Student: The target is a proline dehydrogenase family protein from Escherichia coli.

Target sequence: PGPRPSISIKLSALHPRYEVAQRERVLSELFANVLELAVRARKLNVGITIDAEEADRLELSLELYEKLMRDPAIAGWGEFGLDIQAYSKRCLPVLVWLTLLGRELGARIPLRLVKG

Starting minibinder: MSKNEKIDKVELVKALLELLKSLPKDGEVERELPNGDIVRIRPEDPDDPDSPLISILFLIKEDSDDEDAPSLVVRALKSELEQFFEKIYKELKQ

The two are predicted to dock like this:
């Protein structure tokens, strides 16, 4: 199949304090914002992708992504994805982790490896 | 195979590099990893042979006959990913 349309979201653009030190606040507030957008994107049959290119915030982005993937509104959709930087020191462990997450959830995880 | 089986990183990167180097323009290649998982690589858009984009599909063997159920689908530029995994493979062998 050919390329599928999708929209990429930069988390820092949706939350002014998207930083590791603000974990609790980011997880509660940004989660709600991204979930609302993802539900609307699903209704419109347009894929949506979380842009997690910032290496310093990768772990927070992955935690948020997992939390969203476990939400009933996203479960079973298969078009909620993630962008990570290919030059990241963590790329290989992230690939392994995502493979295991998809296996656990019975889910299709779209991932883009981007230059930056 | 259970979900507790390890994914050997050296074998994974080796398989990915071999598949990337052997990928035809209009077809796909795949390999079974030692843990039983299937890694499959194909052009992202079969209708655009000049596109440098590829898809890498990670499939568990028990579900591998379900063509729409990969656990992870990776989209990337072929040459950049190949260069990156060559670097990683060299580091892992040390």
């Amino acid at each position: 199949p050919g390329p599928r349309p999708s929209i990429s979201i930069k988390l820092s653009a949706l939350h002014p304090r998207y930083e590791v030190a603000q974990r609790e606040r980011v997880l509660s507030e940004l989660f709600a914002n991204v979930l609302e957008l993802a539900v609307r994107a699903r209704k419109l049959n347009v894929g949506i992708t979380i842009d997690a290119e910032e290496a310093d915030r990768l772990e927070l982005s992955l935690e948020l992504y997992e939390k969203l993937m476990r939400d009933p509104a996203i479960a079973g959709w298969g078009e909620f994805g993630l962008d990570i930087q290919a030059y990241s020191k963590r790329c290989l462990p992230v690939l392994v982790w995502l493979t295991l997450l998809g296996r656990e959830l019975g889910a299709r995880i779209p991932l883009r490896l981007v230059k930056g | 195979m259970s979900k507790n089986e390890k994914i050997d990183k050296v074998e994974l990167v080796k398989a990915l590099l071999e598949l990337l180097k052997s990928l035809p323009k209009d077809g796909e290649v795949e390999r079974e990893l030692p843990n039983g998982d299937i890694v499959r690589i194909r052009p992202e858009d079969p209708d655009d042979p000049d596109s440098p984009l590829i898809s890498i599909l990670f499939l568990i063997k028990e579900d591998s006959d379900d063509e729409d159920a990969p656990s992870l689908v990776v989209r990337a530029l072929k040459s950049e990913l190949e260069q990156f995994f060559e670097k990683i493979y060299k580091e892992l062998k040390q």

The effects discussed come from a structure prediction model, as do the structures, and real binding may differ.

What happens with binder phenylalanine 58 to threonine? The ring rests against target Thr99.

Tutor: Binding is predicted to weaken greatly. Threonine only grazes Thr99, and is probably too short to fill the space against that target helix.

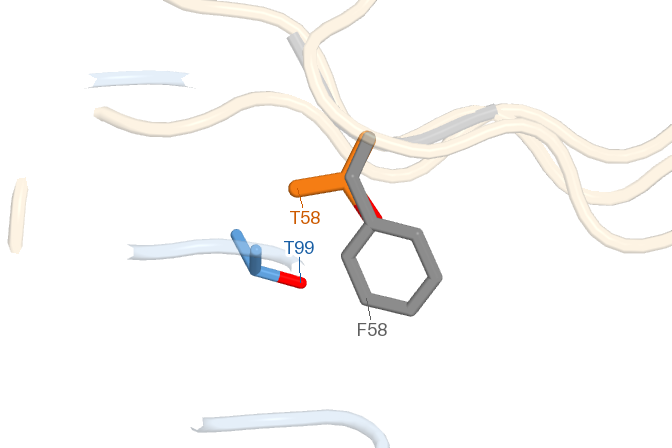
Phenylalanine 58 to threonine beside Thr99, with the old side chain gray, the new one orange and target residues blue. Only one of the repeated predictions is pictured each time, with dashes for its possible hydrogen bonds; a bond that most other predictions lack is treated as absent in the text.

Student: What about leucine 12 to alanine, aspartate 45 to proline, valine 73 to alanine and isoleucine 88 to phenylalanine? Binder Val73 touches target Arg108 and forms backbone hydrogen bonds with Ile109 and Leu111. Leu12 and Ile88 brush target Leu92, and Asp45 has no lasting contact.

Tutor: This variant is predicted to weaken binding sharply. Ala73 keeps the backbone bonds but loses Arg108, Ala12 loses contact, and Phe88 meets Leu92. Lost nonpolar packing may matter, but no single mutation can be blamed.

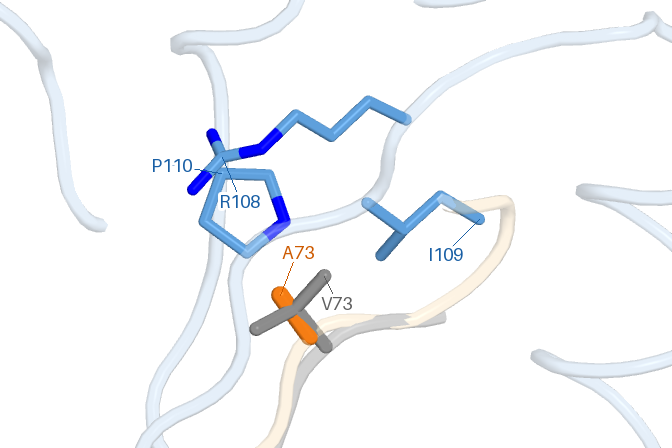
Valine 73 to alanine, with target Arg108, Ile109 and Pro110.

Student: And lysine 9 to arginine? It lies against target Leu92.

Tutor: That is predicted to strengthen binding, so it enters the working design. Arginine touches target Pro93 as well as Leu92, and the binder's nearby Glu5 and Lys6 gain contacts. The longer side chain may cover more of the helix's start.

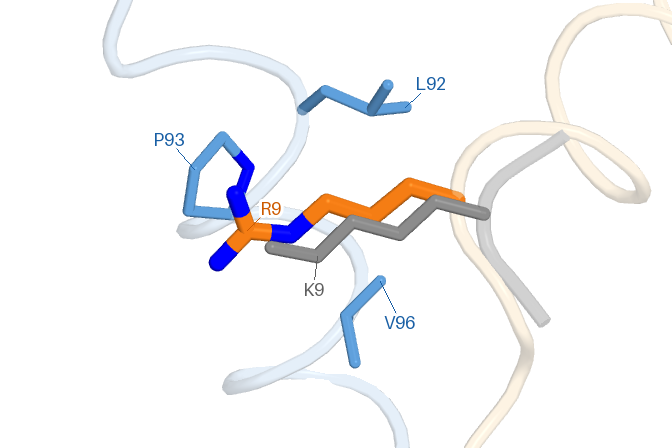
Lysine 9 to arginine, with target Leu92, Pro93 and Val96.

Student: How does serine 71 to valine fare? Serine touches target Gly102 and shares a backbone hydrogen bond with Ile109.

Tutor: Predicted binding strengthens, and the working design takes Val71. Its partners are unchanged, so contacts don't explain the gain. Valine favors strands and may steady this one against the target's.

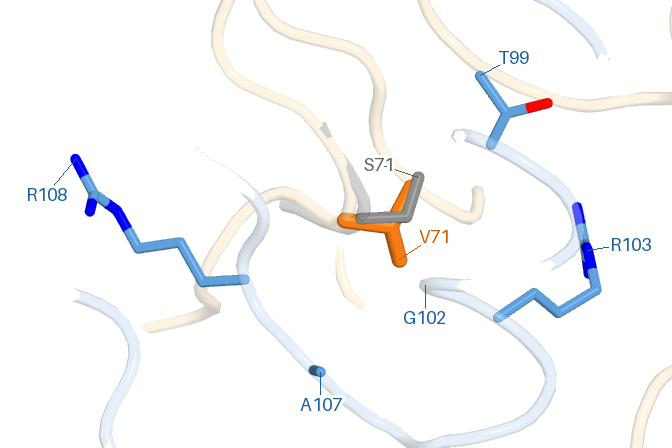
Serine 71 to valine, with target Thr99, Gly102, Arg103, Ala107 and Arg108.

Student: Take aspartate 37 to leucine, isoleucine 60 to tryptophan, glutamate 80 to valine and phenylalanine 84 to arginine. Asp37 forms a salt bridge with target Arg103, which Ile60 also touches. Glu80 meets target Lys115, and Phe84 lies against Ala86, Tyr87 and Cys91.

Tutor: Together they are predicted to strengthen binding, and all are carried forward. Leu37 meets target Thr99. Trp60 spans Thr99, Leu100 and Arg103 and hydrogen bonds to Thr99's backbone, while binder Asp63 takes over the salt bridge. Val80 touches target Tyr87 and Lys115, and Arg84 hydrogen bonds to the backbone of Ala86 and Ser88. Broader packing and the new bonds may both contribute.

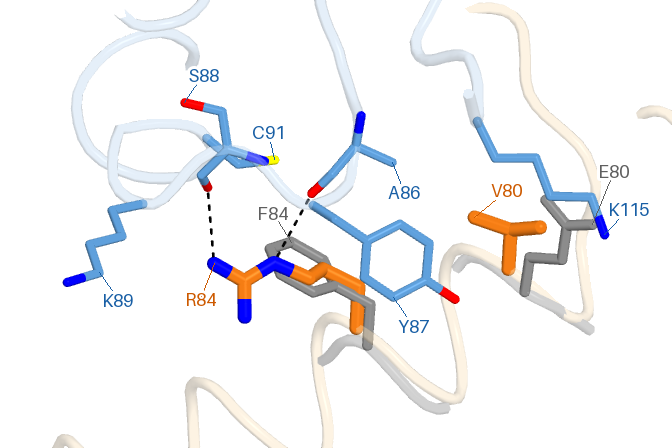
Phenylalanine 84 to arginine and glutamate 80 to valine, with target residues including Ala86, Tyr87, Ser88 and Lys115.

Student: What of isoleucine 7 to glutamate, arginine 9 to lysine, phenylalanine 58 to leucine and arginine 75 to threonine? The first three touch the target helix between Leu92 and Leu100. Arg75 sits by target Arg112 and forms backbone bonds with Leu111 and Leu113.

Tutor: Predicted binding hardly changes, so the working design stands. Glu7 loses contact and Lys9 trades target Pro93 for Val96, but Leu58 still reaches Thr99. Thr75 keeps the backbone bonds without a like charge beside Arg112. Gains and losses could be cancelling.

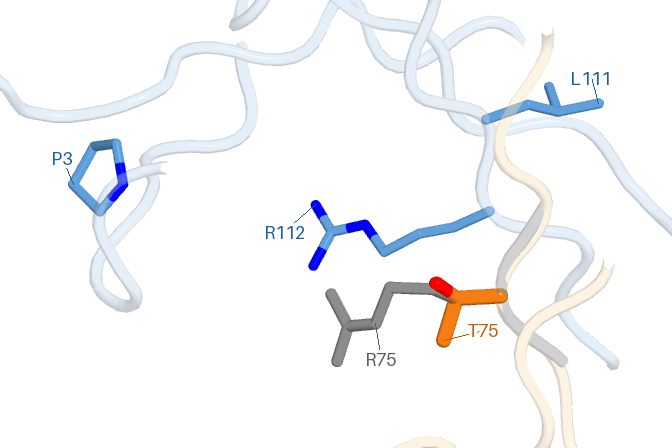
Arginine 75 to threonine, with target Pro3, Leu111 and Arg112.

Student: And lysine 3 to isoleucine? This loop residue has no consistent target contact.

Tutor: The model expects similar binding. Isoleucine also stays clear of the target, which probably explains it.

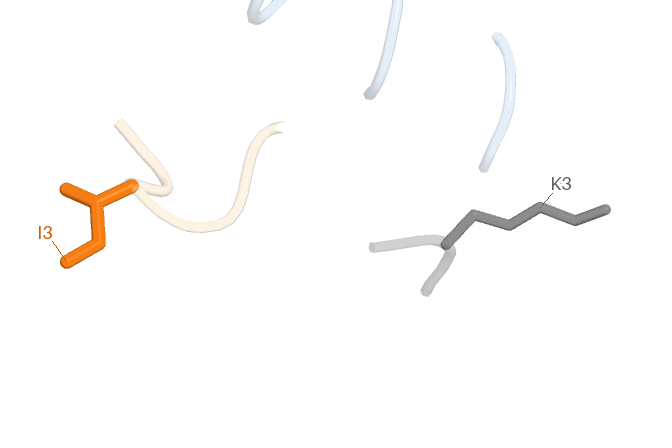
Lysine 3 to isoleucine, with the old binder overlaid on the new pose and no target residue close enough to draw.

Student: What does arginine 75 to methionine do? Arg75 pairs with the target strand and lies against the likewise positive Arg112.

Tutor: It is predicted to leave binding much the same. Methionine keeps the backbone bonds and the Arg112 contact, so the charge repulsion apparently costs little.

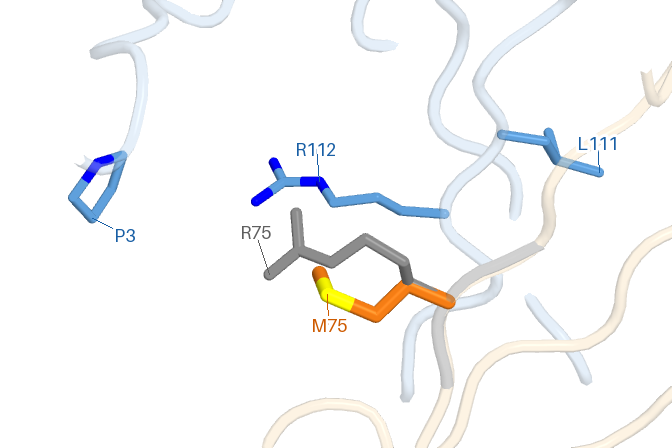
Arginine 75 to methionine, with target Pro3, Leu111 and Arg112.

Student: Consider methionine 1 to leucine, leucine 12 to phenylalanine, leucine 72 to tryptophan and isoleucine 88 to phenylalanine. Met1 touches target Trp97 and Leu100, while Leu12 and Ile88 touch Leu92. Leu72 sits among target Leu95, Leu98, Ile109 and Leu111.

Tutor: A large weakening is predicted. The new rings all touch more of the target, with Trp72 adding Thr99, yet binder Asp63 loses its salt bridge to Arg103. The bulk may force the binder to sit differently, though the culprit is unclear.

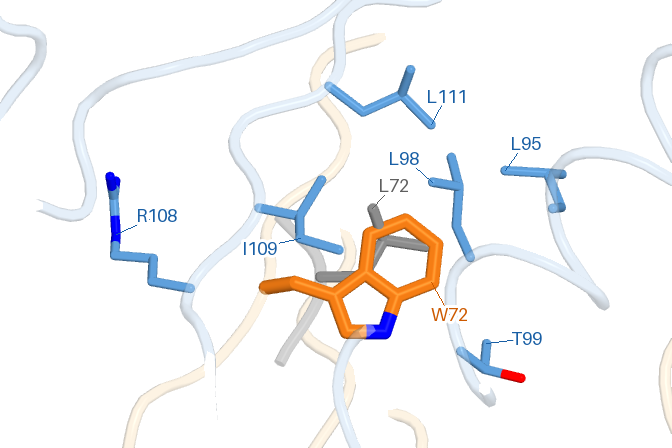
Leucine 72 to tryptophan, with target residues including Leu95, Leu98, Thr99, Ile109 and Leu111.

Student: How about leucine 12 to lysine, valine 13 to alanine, leucine 37 to methionine and arginine 84 to glutamine? Leu12 and, faintly, Val13 touch target Leu92. Leu37 meets target Thr99, and Arg84 bonds to the backbone of Ala86 and Ser88.

Tutor: These are predicted to weaken binding. Ala13, Met37 and Gln84 keep their predecessors' contacts, but Lys12 shifts to target Val96 and binder Ile7 leaves the helix. A charge on that nonpolar patch is a plausible cause, though it isn't isolated.

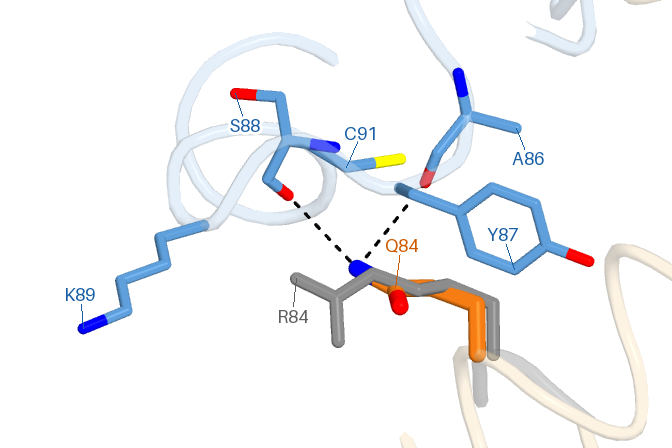
Arginine 84 to glutamine, with target Ala86, Tyr87, Ser88, Lys89 and Cys91.

Student: And serine 2 to arginine? Serine makes no lasting contact.

Tutor: No real change in binding is predicted. Arginine reaches target Glu104, but binder Asp63 loses its bridge to Arg103, perhaps offsetting any gain.

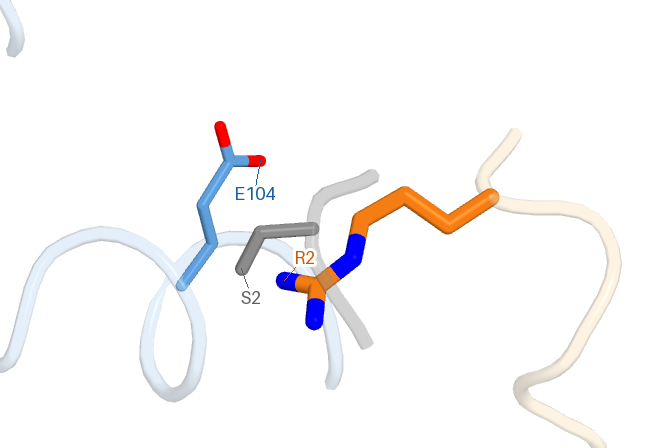
Serine 2 to arginine beside target Glu104, with the old binder overlaid on the new pose.

Student: What about glutamate 62 to alanine? Glutamate just skims target Arg103.

Tutor: Predicted binding holds steady. Alanine drops that contact, which was probably too slight to matter.

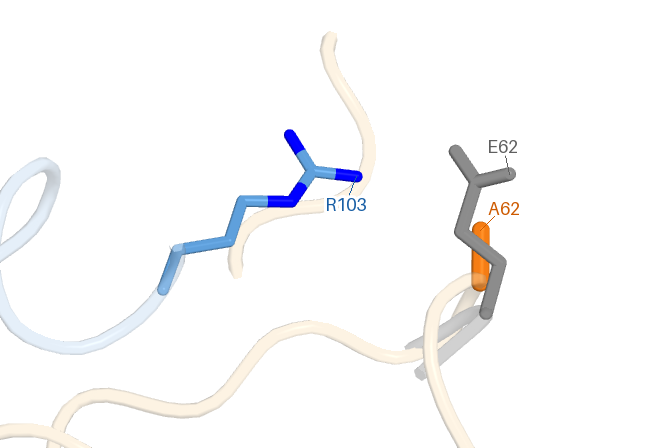
Glutamate 62 to alanine, with target Arg103.

Student: Take glutamate 5 to isoleucine, phenylalanine 58 to tryptophan, leucine 81 to arginine and arginine 84 to threonine. Glu5 forms a salt bridge with target Arg103, and Phe58 touches Thr99. Leu81 meets target Leu113, and Arg84 bonds to the loop around Tyr87.

Tutor: The set is predicted to weaken binding severely. The model cannot place this binder reliably, so there are no new contacts to interpret. A charge beside Leu113 or crowding at Thr99 could be responsible, but both are guesses.

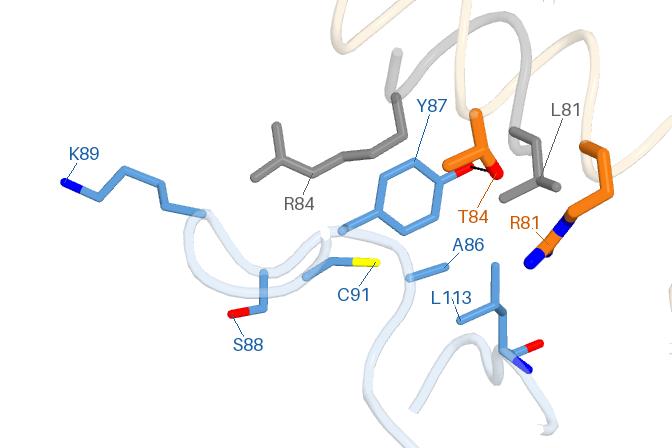
Arginine 84 to threonine and leucine 81 to arginine, with target residues including Ala86, Tyr87, Ser88 and Leu113.

Student: And tryptophan 60 to phenylalanine? Tryptophan covers target Thr99, Leu100 and Arg103 and bonds to Thr99's backbone.

Tutor: Binding is expected to stay about level. Phenylalanine still touches Thr99 and Arg103 but cannot form the hydrogen bond, which suggests that bond is dispensable.

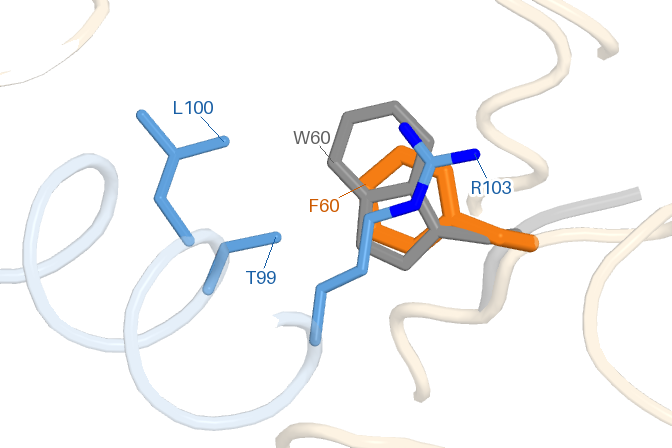
Tryptophan 60 to phenylalanine, with target Thr99, Leu100 and Arg103.

Student: What happens with lysine 3 to glutamate, at that loop position lacking target contact?

Tutor: Reversing the charge leaves predicted binding essentially unchanged. Like isoleucine, glutamate finds no partner, so the position seems tolerant.

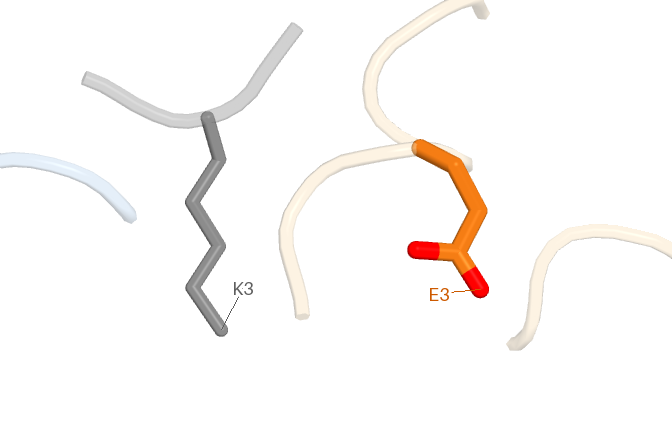
Lysine 3 to glutamate, with the old binder overlaid on the new pose and no target residue close enough to draw.

Student: How about leucine 72 to asparagine? Leucine nestles among target Leu95, Leu98, Ile109 and Leu111.

Tutor: That is predicted to weaken binding drastically. Asparagine only brushes target Leu98, Thr99 and Ile109, and binder Trp60 loses its hydrogen bond. A small polar amide probably fits poorly in this greasy pocket between helix and strand.

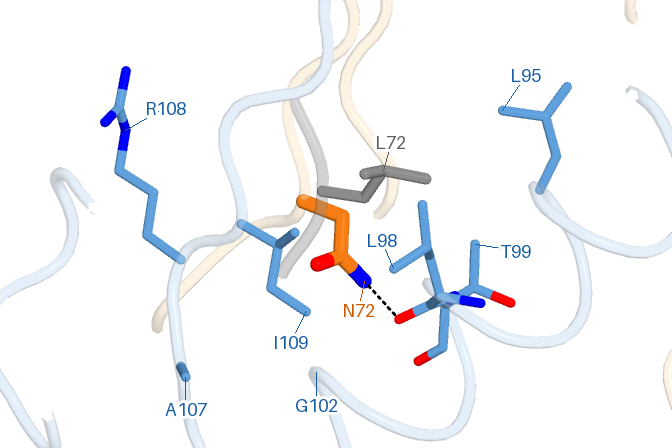
Leucine 72 to asparagine, with target residues including Leu95, Leu98, Thr99 and Ile109.

Student: Which design comes out best overall?

Tutor: The working design, carrying Arg9, Leu37, Trp60, Val71, Val80 and Arg84. It is predicted to bind far more strongly than the start, with a confidently modelled interface.

Its sequence is: MSKNEKIDRVELVKALLELLKSLPKDGEVERELPNGLIVRIRPEDPDDPDSPLISILFLWKEDSDDEDAPVLVVRALKSVLEQRFEKIYKELKQ

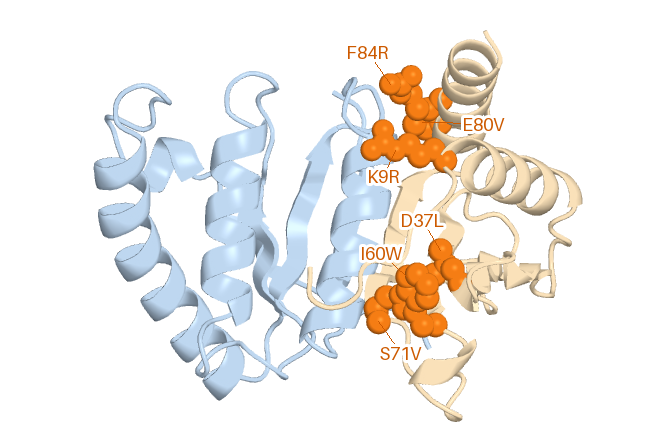
The whole final complex, with the target pale blue, the binder pale orange and side chains that differ from the start as orange spheres.

Student: So what does this target want from a binder?

Tutor: The predictions favor a binder strand, residues 71 to 75, paired through its backbone with target Ile109, Leu111 and Leu113. Valine beats serine at 71, leucine suits the hydrophobic pocket at 72, and the side chain at 75 can vary.

Against the target helix, they favor a sizeable nonpolar residue at binder position 58, and either tryptophan or phenylalanine serves at 60. Arginine at 9 helps near target Leu92 and Pro93, though lysine passes in one combination. Binder Leu37, Val80 and Arg84 are supported only as a group with Trp60, and positions 2, 3 and 62 look forgiving.

Above all, the predictions argue against small polar residues at binder positions 58 and 72. With less certainty, since the mutations came in groups, they also disfavor extra bulk at 72 and 88, replacing Leu12, and a charge at 81.